Target: probable aldehyde oxidase 4 from Oryza sativa subsp. japonica, FAD-binding PCMH-type domain.

Target sequence: ISGPREGWYCPKSIKQYYKLVNSGLFSESSVKVVVGNTSTGVYKDQDLYDKYIDIAGIPELSAIVRKDKGIEIGAATSISRTIEILNQESELTSSPNGSVVFRKLAEHMSKVASPFVRNTASIGGNIILAHKYPFRSDIATILLGAAATVNLQVSSKTLHVNLEQFLEQPPLDHSTLLLSIFIPHWAS

Starting minibinder sequence: SRLEHIKEMLKGKEKLLKEFIEILKKLKKGSKEYKEQLKAVEYLYRRIEQIRKAKKIVKEIFGL

The two are predicted to dock like this:
């Protein structure tokens, strides 16, 4: 038997997530929401949490949706995959200025961190970190420049909030789930 | 435009930073209130730096 991960929970749907969160298991516990790749990577000299909720298995958080006014990228999408999506979107956009904008965004994101970090870290996880601990030259800064917005799940409600407004709010607790990031097409 | 929006946001936060610093000057150094206000000043300064970097990125993205 591999060693158990006490306090480690892997909901497979948004419904399961809220059933878990509302169960009372976390009322006296510190809780961290993670995406997959931190199963062994809790930094002992940094923040330690009583309980962890791994949301990598929730399908909605991996969805990529092209919309008329932009592209919606699920929060569990890796930084590396996000760069690929933006390059693909730049080729599909009929507006020359929109094509340049997506390509430039991908270029800026390619300079963030290492290839290893970009392949393992999620776009949503980076934004949550920037929300809690402001830092320079990161994905959140690039997305702020692009007028990105975020979709949040709060219990039964979905909220759509611009990124600058989101970053000005207090850090999220486990009652709020970052679902996706929306990057608008730019016509001019 | 996005650049104009970022400029307005930055101007507002720079004004707020000046107000936060004036409050800090009126507090007793070493007090709990001073330490809390200093943290608020430092946080706001870091946010302003982030927005300044976003402004540079917007100029590069839009060729301005």

All structures here, and all verdicts on whether a mutation strengthens, weakens or maintains binding, are computed rather than measured.

## Variant 1

Problem: The starting binder is the template. What happens when its second helix takes two mutations, arginine 47 to glutamine and isoleucine 57 to glutamate?

Solution: Predicted affinity is far lower. In the template, Arg47 rests against target Pro134 and hydrogen-bonds to the backbone of Leu167, while Ile57 nestles among target His108, Thr141 and Ile142. The variant cannot be placed reliably, so its contacts are unknown. Putting a charge where isoleucine packed is plausibly costly, but either mutation could be responsible.

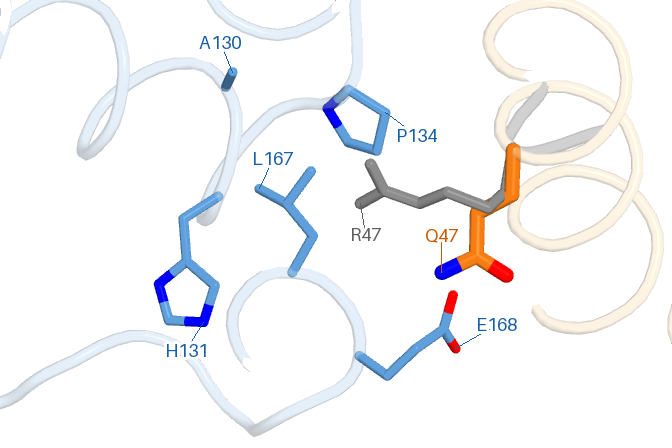
Arginine 47 (gray) to glutamine (orange), overlaid on the template's pose, with target residues including Pro134 and Leu167 in blue. Dashes in these pictures mark polar contacts in a single prediction; only those that persist from model to model count as bonds in the text.

## Variant 2

Problem: How does the binder respond to arginine 2 to glutamate in the first helix, leucine 27 to serine in the loop, and glutamine 50 to glutamate in the second helix?

Solution: It underperforms badly in silico, with no trustworthy binding arrangement. The template's Arg2 hydrogen-bonds to the target backbone at Leu144 and Gly145, lies against Ala147 and Trp186, and forms a salt bridge with Glu164. Reversing its charge probably disrupts this network. Binder Gln50 hydrogen-bonds to target Thr141 in the template, whereas Leu27 has no lasting target contact.

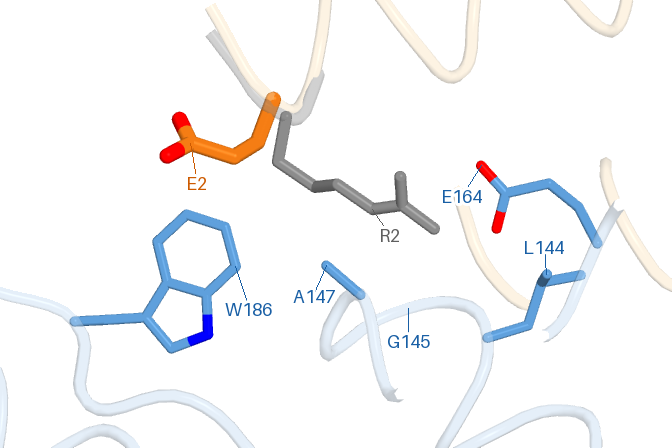
Arginine 2 to glutamate, overlaid on the template's pose near target Leu144, Gly145 and Glu164.

## Variant 3

Problem: What follows from arginine 47 to histidine, valine 58 to glutamate and glutamate 60 to arginine, all in the second helix?

Solution: Predicted affinity falls steeply. In the template, Arg47 reaches the backbone of target Leu167, Val58 sits against target Gly145, and Glu60 hydrogen-bonds to target His108. Histidine may be too short, and glutamate too polar for valine's place, but the variant's position is too uncertain to tell.

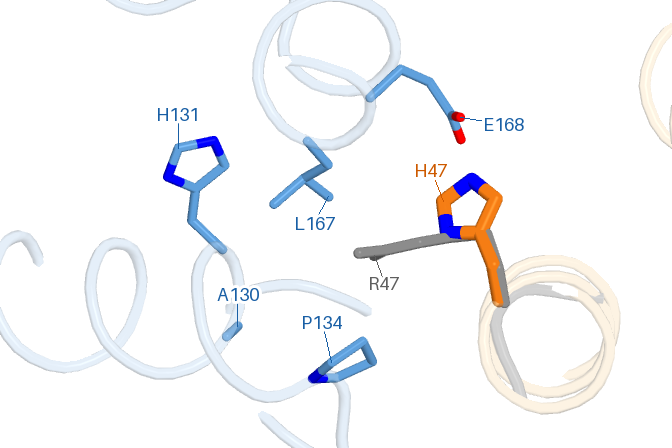
Arginine 47 to histidine, overlaid on the template's pose near target Pro134 and Leu167.

## Variant 4

Problem: What is the effect of phenylalanine 20 to tyrosine, in the first helix, with glutamate 60 to aspartate?

Solution: The variant outperforms the template in silico and replaces it. Binder Asp60 keeps the hydrogen bond to target His108 and adds a salt bridge with Lys104. The shorter side chain seems to position its carboxylate to serve both partners. Binder position 20 has no stable target contact before or after, so Asp60 is the likelier contributor, though it is not tested alone.

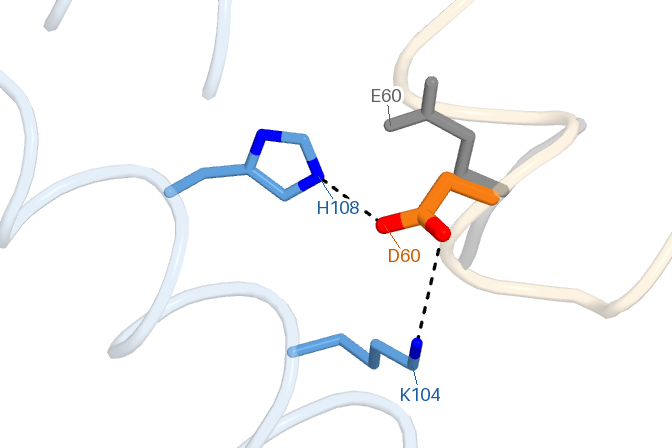
Glutamate 60 to aspartate, with target Lys104 and His108.

## Variant 5

Problem: How does the new template fare with lysine 13 to methionine in the first helix and arginine 46 to tryptophan in the second?

Solution: Predicted affinity is lower. Binder Trp46 covers target Pro134 as well as Phe135, which arginine already touched, and binder Ile51 gains contact with target Leu144. However, uncharged Met13 gives up lysine's salt bridge with target Glu168. The extra packing may not repay that loss.

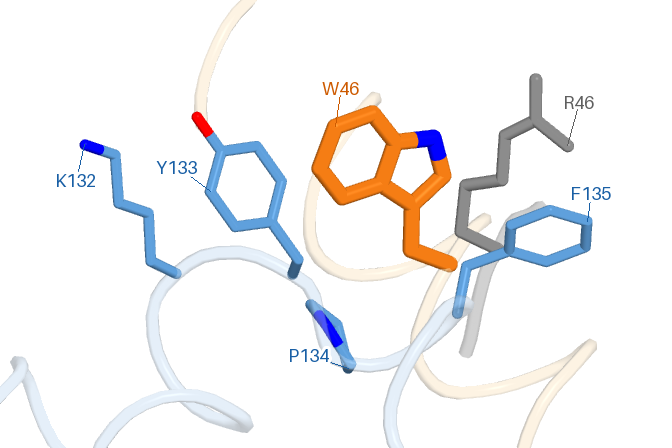
Arginine 46 to tryptophan, beside target Pro134 and Phe135.

## Variant 6

Problem: What comes of histidine 5 to glutamine in the first helix, plus tyrosine 43 to arginine and phenylalanine 62 to leucine in the second?

Solution: Predicted affinity is higher, and all three mutations join the template. Binder Leu62 retains phenylalanine's contact with target Trp186 but leaves Val101, while binder Val58 and Ile61 now also meet Trp186. The smaller leucine may let these neighbours gather around the tryptophan ring.

There are losses too. Gln5 drops histidine's hydrogen bond to target Glu164, and Arg43 keeps neither tyrosine's packing against target Pro134 nor its hydrogen bond to the Leu167 backbone. The contacts thus explain the gain only partly, and no single mutation can be credited.

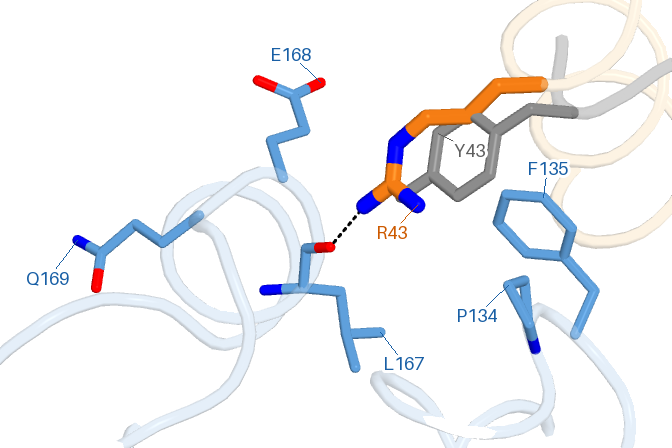
Tyrosine 43 to arginine, with target Pro134, Leu167 and Glu168.

## Variant 7

Problem: Where do arginine 2 to serine, arginine 43 to lysine and isoleucine 57 to glycine leave this template?

Solution: The variant underperforms by a wide margin in silico and has no dependable placement. Serine is probably too short to reproduce Arg2's hydrogen bonds to the target backbone. Glycine removes the side chain that met target His108, Thr141 and Ile142, and it also tends to destabilize helices. Binder Arg43 has no persistent contact to lose.

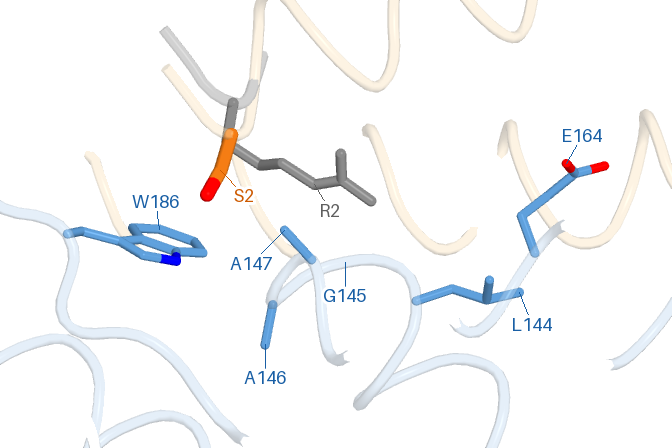
Arginine 2 to serine, near target Leu144, Gly145 and Trp186.

## Variant 8

Problem: What about arginine 2 to leucine, with lysine 53 to glutamate and leucine 62 to tryptophan in the second helix?

Solution: Predicted affinity is much lower, and the binder shifts on the target. Leu2 touches target Gly145, Ala146 and Trp186, but its side chain cannot make arginine's hydrogen bonds. Glu53 presses against target Thr141, which lysine only grazed. Trp62 lies against target Lys104, Leu105 and Ile142 instead of Trp186.

In the shifted arrangement, binder Ile57 loses target His108 and Thr141, and binder Ala54 trades target Leu144 for Thr141. The bulky tryptophan, the missing arginine or both may displace the helix.

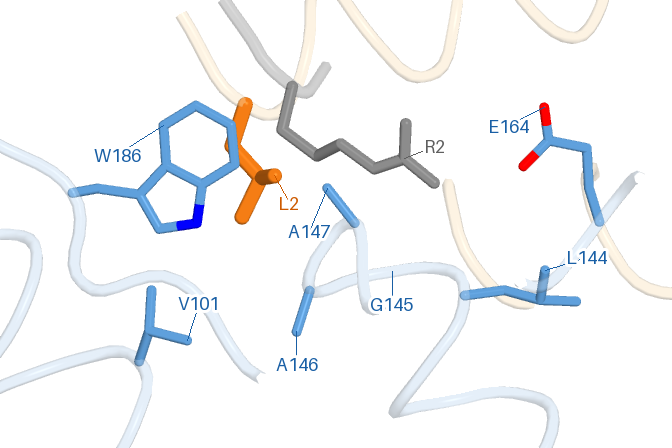
Arginine 2 to leucine, with target Gly145, Ala146 and Trp186.

## Variant 9

Problem: How do arginine 46 to leucine, glutamine 50 to histidine and isoleucine 57 to lysine act together?

Solution: They lower predicted affinity. Leu46 keeps the contact with target Phe135, and His50 preserves the hydrogen bond to target Thr141 while also reaching Pro134 and Ala140. Lys57, however, retains only target Ile142 among isoleucine's partners, suggesting that a charged side chain fits this patch poorly. Binder Asp60 also loses its salt bridge and Arg47 its backbone hydrogen bond. New salt bridges from Lys13 and Arg47 to target Glu164 apparently do not compensate.

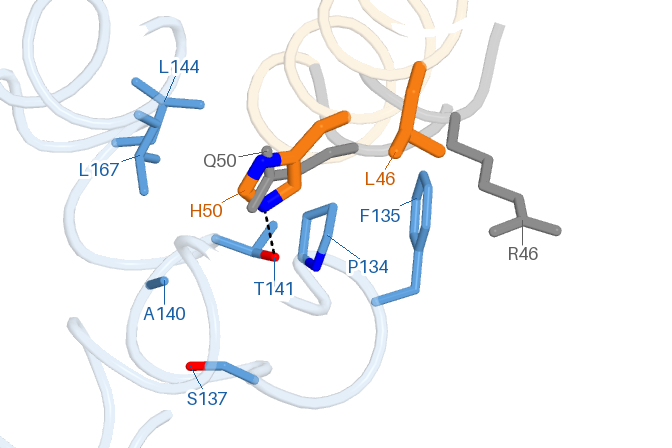
Glutamine 50 to histidine and arginine 46 to leucine, with target Phe135, Ala140 and Thr141.

## Variant 10

Problem: What results from arginine 46 to methionine, glutamine 50 to phenylalanine and aspartate 60 to glycine?

Solution: In silico, this variant greatly underperforms. Phe50 spreads across target Phe135, Ala140, Thr141, Leu144 and Leu167, but forfeits the hydrogen bond to Thr141. Met46 lets go of target Phe135, and Gly60 engages neither target Lys104 nor His108. Broader hydrophobic contact appears a poor exchange for these specific interactions.

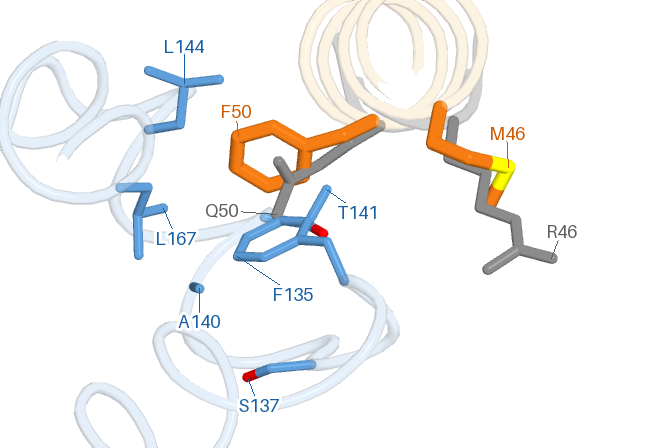
Glutamine 50 to phenylalanine and arginine 46 to methionine, with target Phe135, Thr141 and Leu144.

## Variant 11

Problem: What do methionine 9 to asparagine, in the first helix, and arginine 43 to lysine do?

Solution: Predicted affinity is about the same, so the template stays. Asn9 hydrogen-bonds to target Glu164 where methionine leaned against it, and binder Lys13 gains a salt bridge to that glutamate. Lys43 merely brushes target Leu167 and Glu168. The new polar interactions may be worth little more than the packing and the bonds to water that they replace.

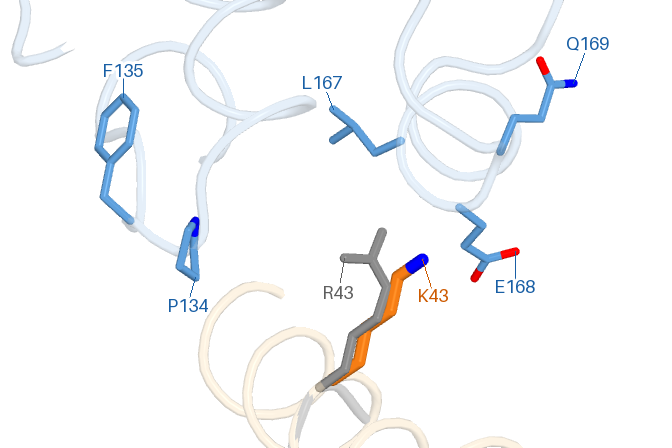
Arginine 43 to lysine, near target Leu167 and Glu168.

## Variant 12

Problem: How does a variant with arginine 2 to valine, arginine 43 to glutamine and, in the second helix, alanine 54 to valine compare?

Solution: Its predicted affinity is far below the template's. Val2 holds none of arginine's target contacts, a likely source of the decline. Gln43 only skims target Phe135. Val54 still meets target Leu144, though its added bulk could contribute, since binder Arg47 and Ile61 lose their packing against target Leu167 and Leu105, respectively.

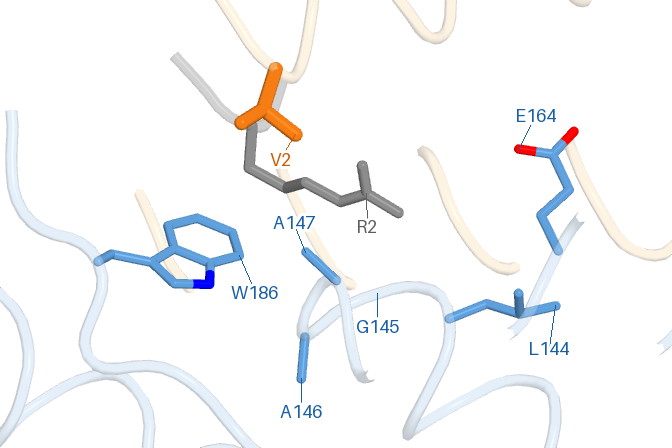
Arginine 2 to valine, with target Leu144, Gly145 and Trp186.

## Variant 13

Problem: What happens with isoleucine 6 to valine, in the first helix, and arginine 46 to isoleucine?

Solution: The variant roughly matches the template in silico and is not carried forward. Val6 loses only glancing contact with target Leu144 and Gly145. Ile46 exchanges target Phe135 for Pro134 and Arg136, and binder Gln50 adds a hydrogen bond to the backbone of target Ser137. Arginine therefore seems replaceable at position 46.

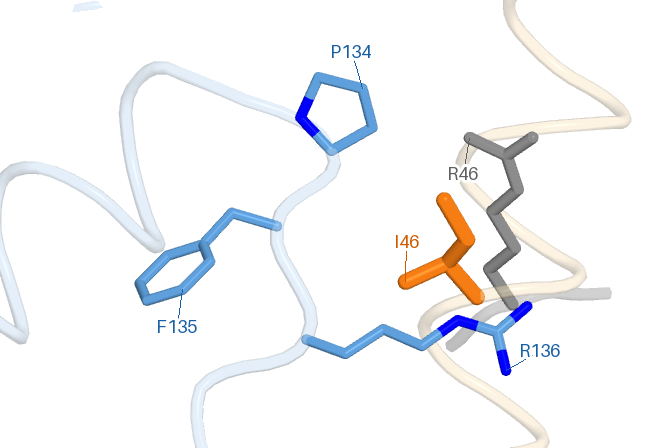
Arginine 46 to isoleucine, beside target Pro134, Phe135 and Arg136.

## Variant 14

Problem: What is the combined effect of arginine 2 to glutamate, lysine 13 to histidine and arginine 46 to lysine?

Solution: Predicted affinity drops sharply. Glu2 keeps only the contact with target Trp186, and its carboxylate cannot donate hydrogen bonds to backbone carbonyls as arginine can. His13 touches target Glu164 and Glu168, but a hydrogen bond replaces the salt bridge with Glu168. Lys46 gains a hydrogen bond to the backbone of target Pro134, seemingly too little to offset these losses.

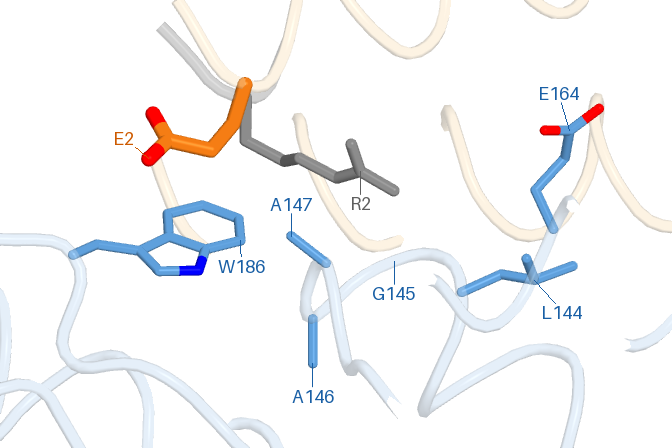
Arginine 2 to glutamate, with target Leu144, Gly145 and Trp186.

## Variant 15

Problem: How does the binder fare with isoleucine 57 to glutamine and aspartate 60 to glutamate?

Solution: It underperforms heavily in silico. Gln57 still meets target His108 and Ile142 but loses Thr141. Glu60 gives up the salt bridge with target Lys104 and scarcely reaches His108, while binder Ile61 parts from target Leu105. This fits a preference for a hydrophobic residue at 57 and the shorter acid at 60, although their effects cannot be separated.

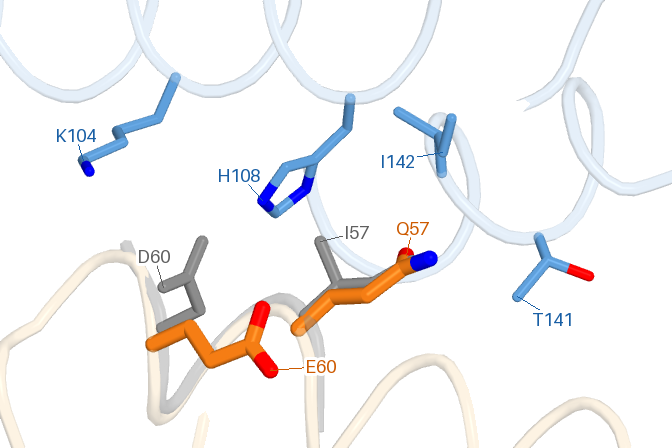
Isoleucine 57 to glutamine and aspartate 60 to glutamate, with target Lys104, His108, Thr141 and Ile142.

## The resulting design

Variant 6 is the best overall, with a confidently modelled interface and far higher predicted affinity than the start. It carries histidine 5 to glutamine, phenylalanine 20 to tyrosine, tyrosine 43 to arginine, glutamate 60 to aspartate and phenylalanine 62 to leucine.

Final sequence: SRLEQIKEMLKGKEKLLKEYIEILKKLKKGSKEYKEQLKAVERLYRRIEQIRKAKKIVKDILGL

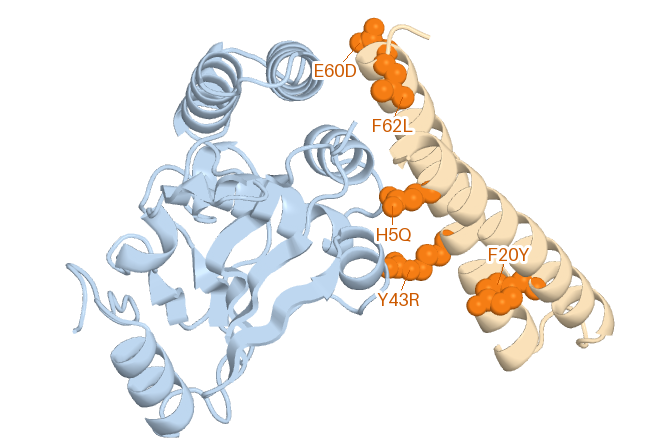
The whole final complex, with the target pale blue, the binder pale orange and side chains that differ from the start as orange spheres.

## What this target wants

The predictions favor arginine at binder position 2, hydrogen-bonding to the target backbone at Leu144 and Gly145, and isoleucine at 57, against target His108, Thr141 and Ile142. Every variant replacing either underperforms in silico, although always with other mutations present.

They also favor aspartate at 60, linking target Lys104 and His108, and a hydrogen-bonding side chain at 50 for target Thr141. Aliphatic residues at 58, 61 and 62 gather around target Trp186, and a small alanine at 54 meets target Leu144. Binder Lys13 and Arg47 appear worth keeping for target Glu168 and the Leu167 backbone, while binder positions 6, 9, 43 and 46 tolerate some change.

The predictions argue against charged or polar residues or glycine at 57, against a bulky tryptophan at 62, and against sacrificing hydrogen bonds or salt bridges simply to add hydrophobic contact.